Side-chain swaps in a minibinder against an Smr domain-containing protein

The target was an Smr domain-containing protein from Acidobacteriota, possibly a single domain of it, with the sequence: MPRRRHPTISIPVINLETGMPPVHQALAHLDRELAAAREHRHAILKLIHGYGSTGRGGDIRIAVQKRLRELQDQGAIRQCIFGEDWSMTDTNTWILLKAHPALKTDPDLGKRNQGITIVVL

The starting minibinder, of 66 residues, was: MSHPEEAALVQRIAERVEAHRAGEGGDTARELIRMVEEAQREARASSEDVGALYDQLQVFLDILQQ

This is the structural model for those sequences.
Amino acid sequence: MPRRRHPTISIPVINLETGMPPVHQALAHLDRELAAAREHRHAILKLIHGYGSTGRGGDIRIAVQKRLRELQDQGAIRQCIFGEDWSMTDTNTWILLKAHPALKTDPDLGKRNQGITIVVL
Amino acid sequence: MSHPEEAALVQRIAERVEAHRAGEGGDTARELIRMVEEAQREARASSEDVGALYDQLQVFLDILQQ
């Protein structure tokens, strides 16, 4: 049972950049965590994939976000919200906050942190 | 049906709430709560609110009051 401190956030947080793995290992890690989240019936995951020190974005970020869009197009996930869109100004974001009230205290909300993505299964 | 003008108003409110949450801007929580509540009253009077506008404004109130 993945957890952070209750009652702050009850969604799993998965760090795909830990140890600075090659992209193919980060993608394999992503696939395993998505399968585990479905098995444990988690509605939402927060992914940490990093951004890149030069502002061009990290290779892990690019590959992960591409994979998530493909999975969404295939119906394998319901939605993804990239960290730059994780804001109350974003329609998909506030709809998600209404459906999952615990996310209203998420420390990344409104910061437009390009190093994270929110996944809805 | 939402109007573009209502969407623009709610967008500006969202931006001010986010700035407040970040410790920025010149608004107090009380000022923002009053503004959101006024917008909710107007939405209710005009549409008998079962729509997305009222719900979105309620999300802002929940955030401001936590």

Every structure and outcome described here was computed, so the verdicts reflect predictions and not measured affinities.

The first mutant, E18R with I63V, was a far poorer predicted binder than the starting design, which served as the reference until bettered. In the binder's first helix, E18 had hydrogen bonded to target S87 and the backbone of M88; in its third helix, I63 had rested against target M88 and K104. The mutant could not be placed reliably on the target, and either the reversed charge or the shortened hydrophobic side chain may have been responsible.

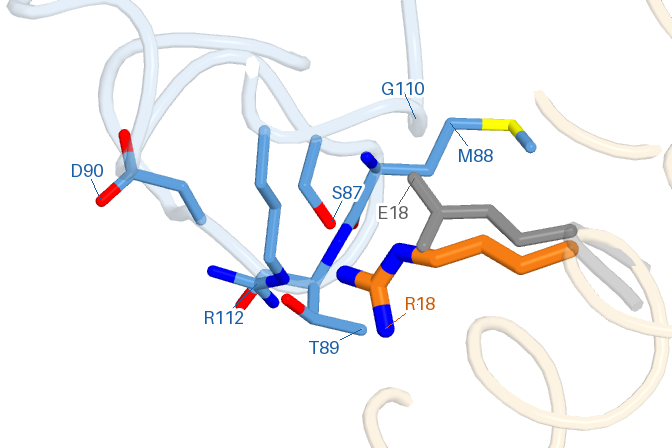
E18R overlaid on the reference pose, with the old side chain in gray, the new one in orange and target residues, including S87, M88 and R112, in blue. These views use one predicted model apiece and draw its polar contacts as dashes; some don't hold up in repeat predictions, and the text doesn't count them.

Combining D55E with I63Q was predicted to impair binding severely. Binder D55, in the third helix, had formed a salt bridge with target K98. Glutamate kept that charge on a longer arm, while glutamine put a polar amide where isoleucine had met target M88. No dependable pose emerged, and the two effects could not be separated.

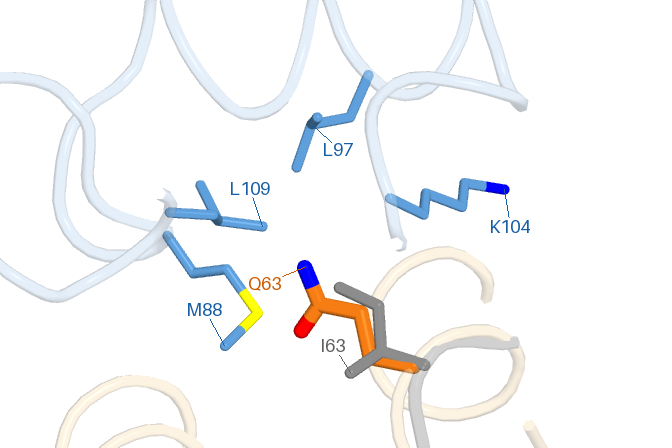
I63Q overlaid on the reference pose, beside target M88, L97, K104 and L109.

With A14I, predicted binding was much weaker. The alanine, in the binder's first helix, had fitted against target loop residues M88 and T89. Although the mutant's position was uncertain, a plausible reading is that a methyl group suited this close approach and a bulky, branched side chain did not.

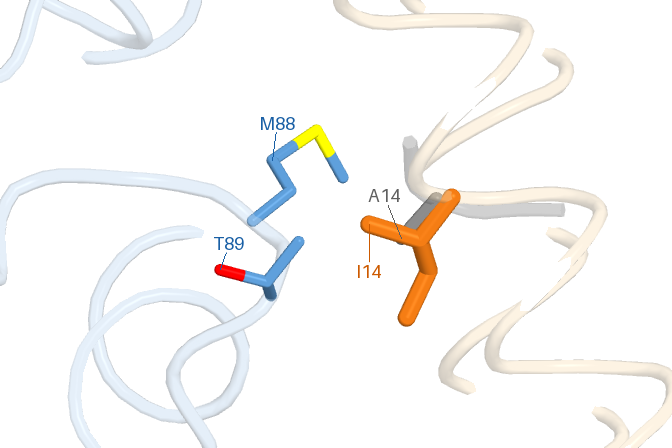
A14I with target M88 and T89.

The D55H mutant underperformed badly in silico and gave no trustworthy complex. Histidine is mostly uncharged at neutral pH, so it probably could not replace the aspartate as a partner for target K98, and its ring may also have been harder to accommodate.

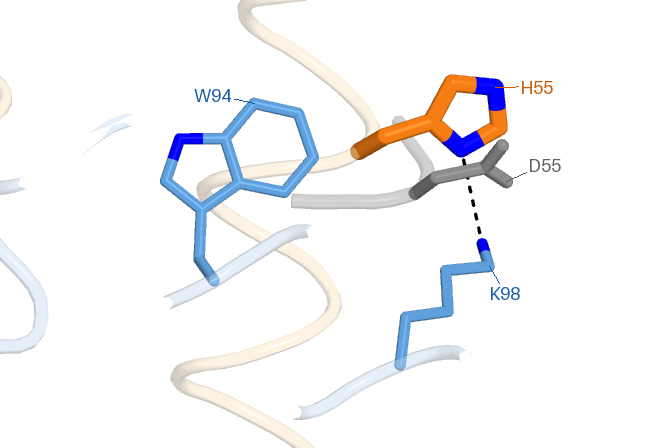
D55H next to target W94 and K98.

A mutant carrying E18A and V59S was predicted to bind far worse. Alanine removed the carboxylate that had bonded to target S87 and M88. Serine replaced a third-helix valine that had lain against target L97, K98 and K104, where a leucine and the hydrocarbon stems of two lysines offer a nonpolar surface. Either loss could account for the lack of a reliable pose.

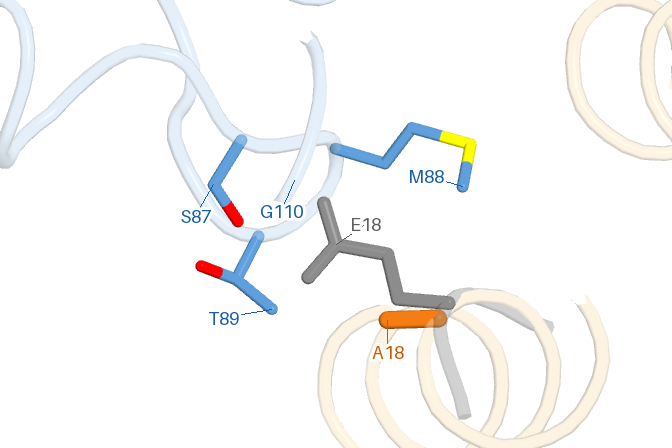
E18A overlaid on the reference pose, near target S87, M88, T89 and G110.

F60M was predicted to improve binding greatly, and this mutant became the reference. The phenylalanine, in the third helix, had packed against target M88, whereas the methionine only grazed it; meanwhile binder D55 gained contact with target W94. Since direct contact at the swapped position diminished, the benefit may have come from exchanging a rigid ring for a flexible chain that let the helix settle more comfortably.

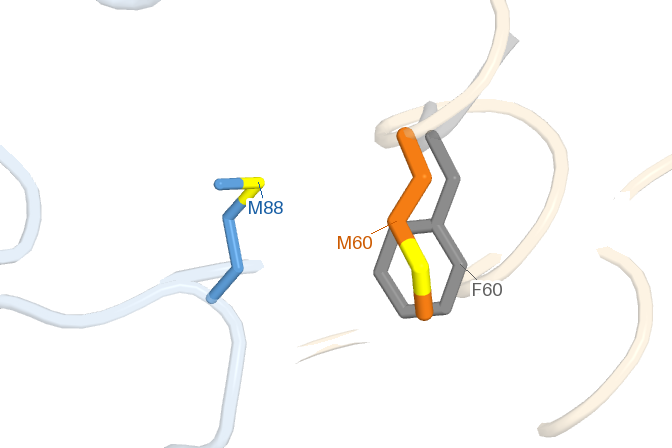
F60M beside target M88.

The swap D62I made a much poorer predicted binder of this new reference. Near the end of the third helix, D62 had formed a salt bridge with target K104. Isoleucine still lay against the lysine but could not pair with its charge. Farther away, binder Q11 lost a hydrogen bond to the backbone of target T89, suggesting that the disturbance was more than local.

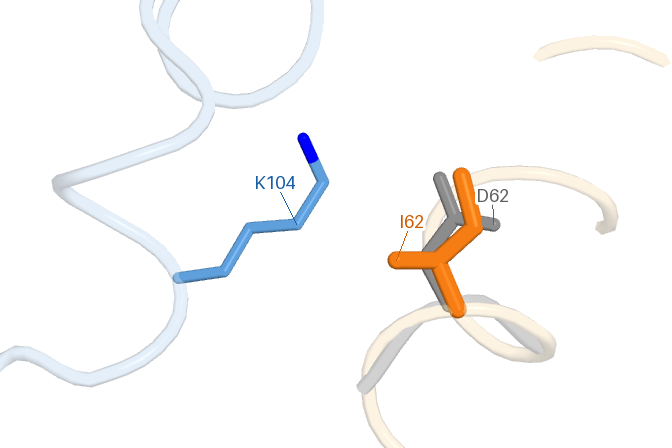
D62I and target K104.

Predicted binding was weaker with Q11A. This first-helix glutamine had both touched target T89 and hydrogen bonded to its backbone, while alanine scarcely reached it. The position appeared to benefit from a polar side chain long enough to span the gap to the loop.

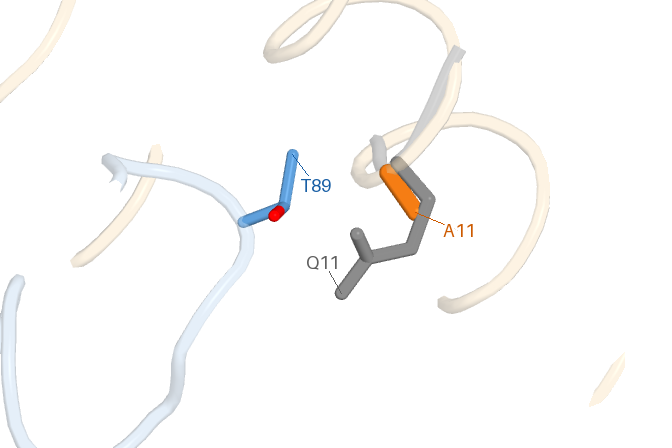
Q11A with target T89.

The Q56R mutant underperformed the reference in silico. From the third helix, Q56 had hydrogen bonded to both the backbone of target M88 and W94. Arginine kept the backbone bond and still leaned on W94, but its bond to the tryptophan was absent, and binder A14 lost contact with target M88. The longer, positively charged side chain may have disturbed the fit against the loop.

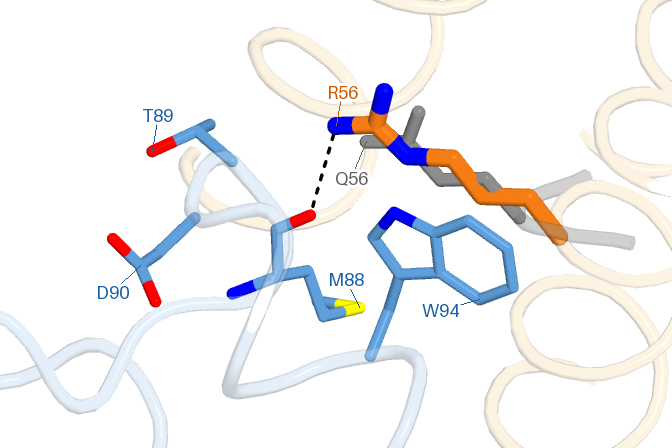
Q56R among target M88, T89, D90 and W94.

I63Y was predicted to impair binding sharply. The isoleucine had sat against target M88 and K104, and with tyrosine there the binder found no well-defined placement. A large ring tipped with a hydroxyl probably fitted poorly in a space suited to an aliphatic side chain.

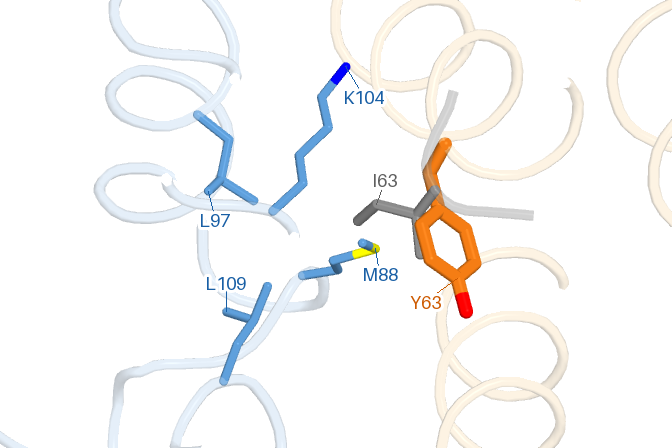
I63Y with target M88, L97, K104 and L109.

Together, E18D and Q56K gave a poorer predicted binder. Aspartate preserved the glutamate's contacts with target S87, M88 and G110, while lysine, like arginine, kept the bond to the M88 backbone and lost the one to W94. Packing shifted elsewhere: binder E15, V59 and I63 gained target T89, M88 and L109, respectively, but binder V17 left M88, and binder A52 and D55 left W94. This mutant alone could not show which swap was at fault.

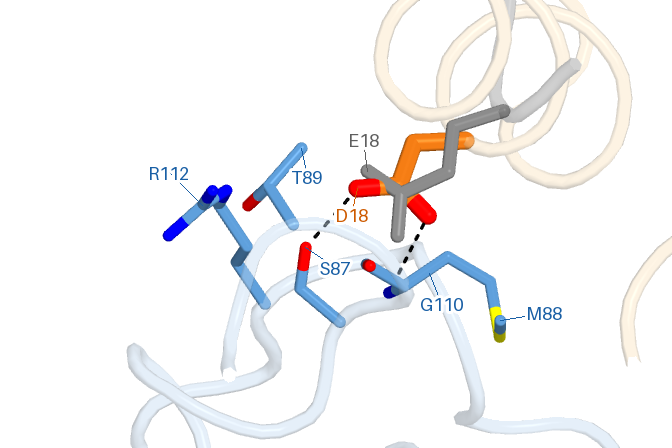
E18D in the double mutant, with target S87, M88, T89, G110 and R112.

On its own, E18D outperformed the reference in silico and was carried forward alongside F60M. The shorter acid retained the hydrogen bonds to target S87 and the M88 backbone and added a salt bridge with target R112. Binder residues 17 and 18 no longer packed against target M88, but V59 and M60 now did, and binder I63 reached target L109. Shortening the side chain may thus have helped seat the third helix. The comparison also identified Q56K as the harmful swap in the preceding pair.

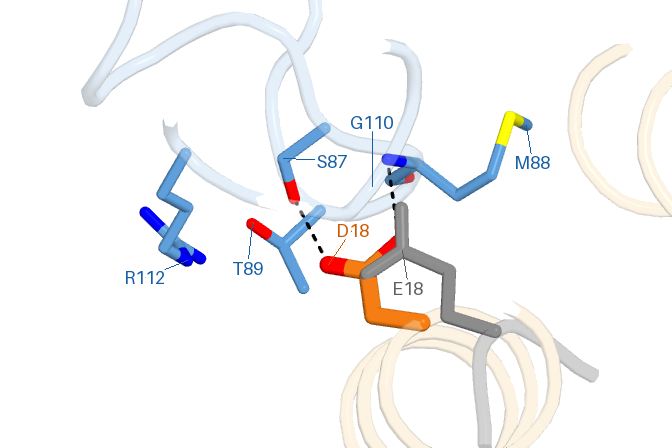
E18D alone, with target S87, M88, T89, G110 and R112.

D62L left predicted binding about the same and was not retained. Leucine gave up the salt bridge and only brushed target K104. Binder R21 exchanged a backbone hydrogen bond at target L109 for one at K104, binder V59 gained target W94, and binder D55 lost its packing against target K98. The K104 salt bridge therefore seemed dispensable here. The earlier cost of isoleucine may have reflected its branching close to the backbone, which helices tolerate less well, or the different reference.

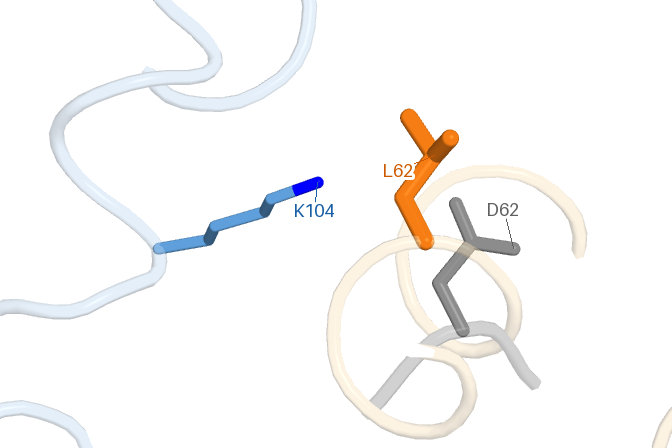
D62L beside target K104.

The Q56L mutant was predicted to bind much worse. Leucine stayed against target W94 but could not hydrogen bond to the M88 backbone, and binder M60 and I63 lost target M88 and L109, respectively. In the current reference Q56 already lacked its bond to W94, so the backbone bond appeared to be its more important polar contact.

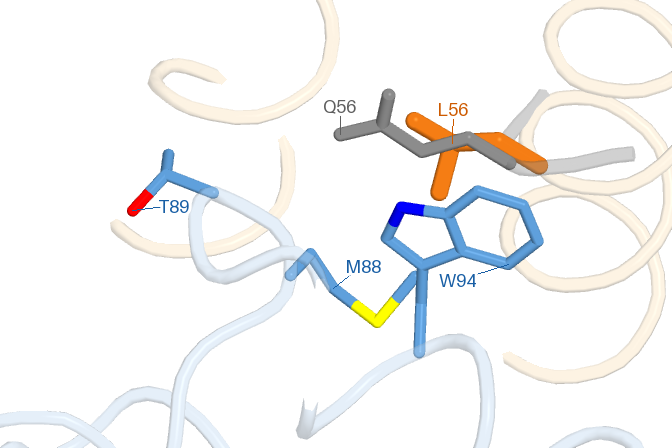
Q56L near target M88, T89 and W94.

Pairing D18N with Q56V made predicted binding far weaker and left the pose unresolved. Asparagine removed the charge that had paired with target R112, and the valine side chain could offer no hydrogen bond to target M88. The leucine result suggested that the second swap might have sufficed, but neither was tested alone.

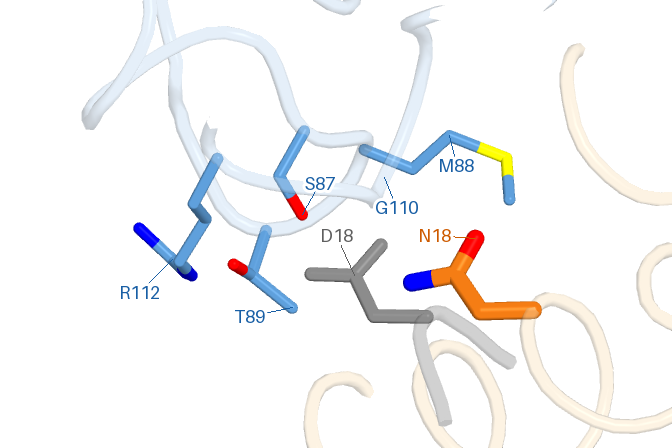
D18N with target S87, M88, T89, G110 and R112.

R21D was predicted to impair binding. The long arginine had extended from the first helix to the backbone of target D106 and L109, whereas aspartate made only glancing contact with L109. Binder D55 and I63 also lost their packing against target K98 and L109, respectively. A short acid cannot donate hydrogen bonds to backbone carbonyls as arginine can, which probably explained the decline.

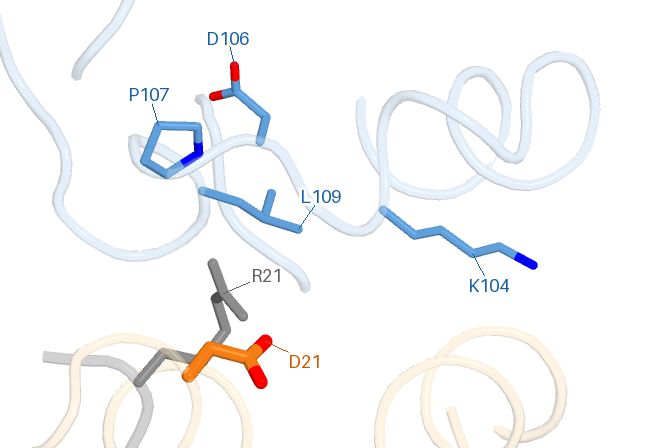
R21D facing target K104, D106, P107 and L109.

The mutant with E15A and Y54L was a better predicted binder and became the reference. Binder position 15, in the first helix, only skimmed target T89 before and after, and position 54, in the third, had no consistent target contact with either side chain. The one contact change, binder I63 leaving target L109, did not explain the gain.

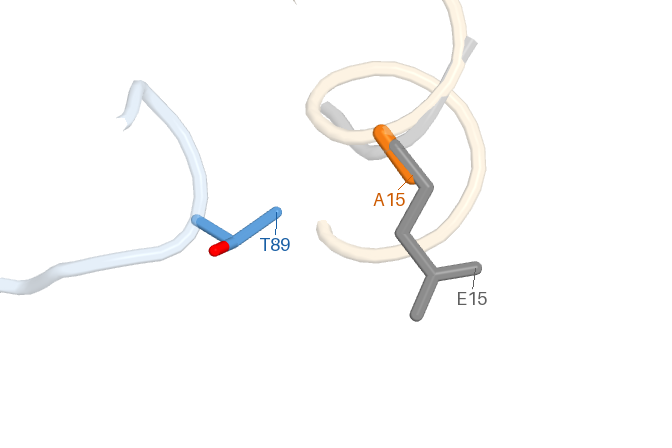
E15A beside target T89.

Reversing one of those swaps, with A15E, left predicted binding essentially unchanged, and the reference kept its alanine. The restored glutamate lay against target T89 to no evident advantage. This pointed to Y54L as the source of the preceding gain, perhaps through an effect on the binder's own helices.

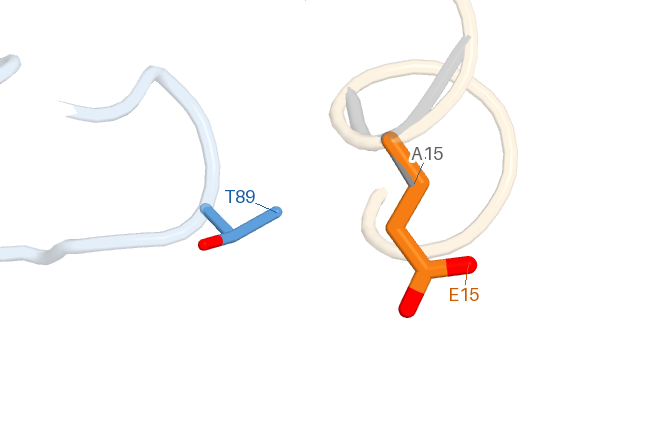
A15E beside target T89, with the earlier binder overlaid on the new pose.

The A22G mutant was predicted to bind about as well as the reference and was not adopted. Alanine and glycine alike, late in the first helix, made only marginal contact with target K111, so the methyl group seemed to contribute little.

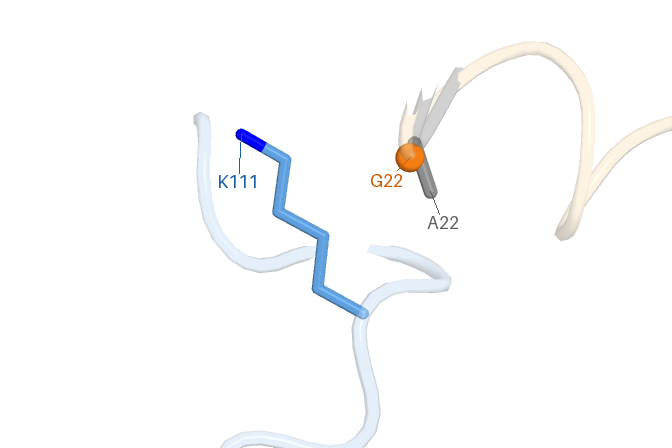
A22G near target K111.

The best design overall, a far better predicted binder than the start and one with a confidently modelled interface, carried E15A, E18D, Y54L and F60M: MSHPEEAALVQRIAARVDAHRAGEGGDTARELIRMVEEAQREARASSEDVGALLDQLQVMLDILQQ

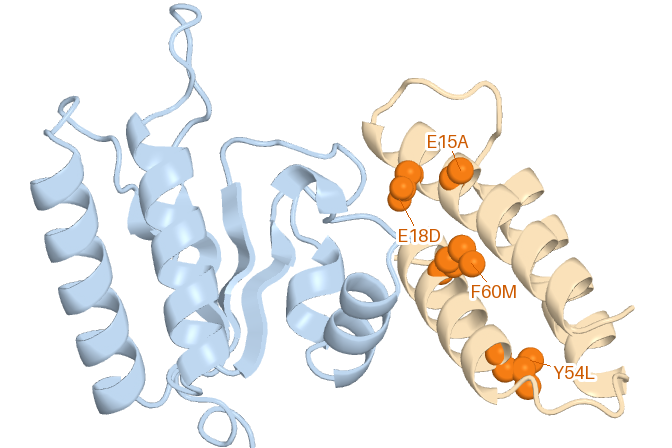
The whole final complex, with the target in pale blue, the binder in pale orange and the side chains changed by E15A, E18D, Y54L and F60M as orange spheres.

Taken together, the predictions favored a binder that gripped the target's S87 to T89 loop with hydrogen bonds and surrounded its M88 with nonpolar side chains of modest size. On the binder, that meant a short acid at 18, glutamines at 11 and 56, a small residue at 14, valine at 59, flexible methionine at 60 and isoleucine at 63. The salt bridge from D18 to target R112 was absent from the final model, so its hydrogen bonds looked the more consistent feature. Around this center, the predictions favored arginine at 21 to reach the backbone of target D106 and L109, and aspartate at 55 to pair with target K98. Leucine was apparently preferred at 54, away from the contacts, while 15 and 22 tolerated the swaps tried.

The changes to avoid, on the same predicted evidence, were added bulk at binder positions 14 and 63, the phenylalanine ring at 60, basic or purely hydrophobic residues at 56, histidine at 55, an acid at 21 and truncation at 11. At 62, opposite target K104, either aspartate or leucine served, but isoleucine was strongly disfavored.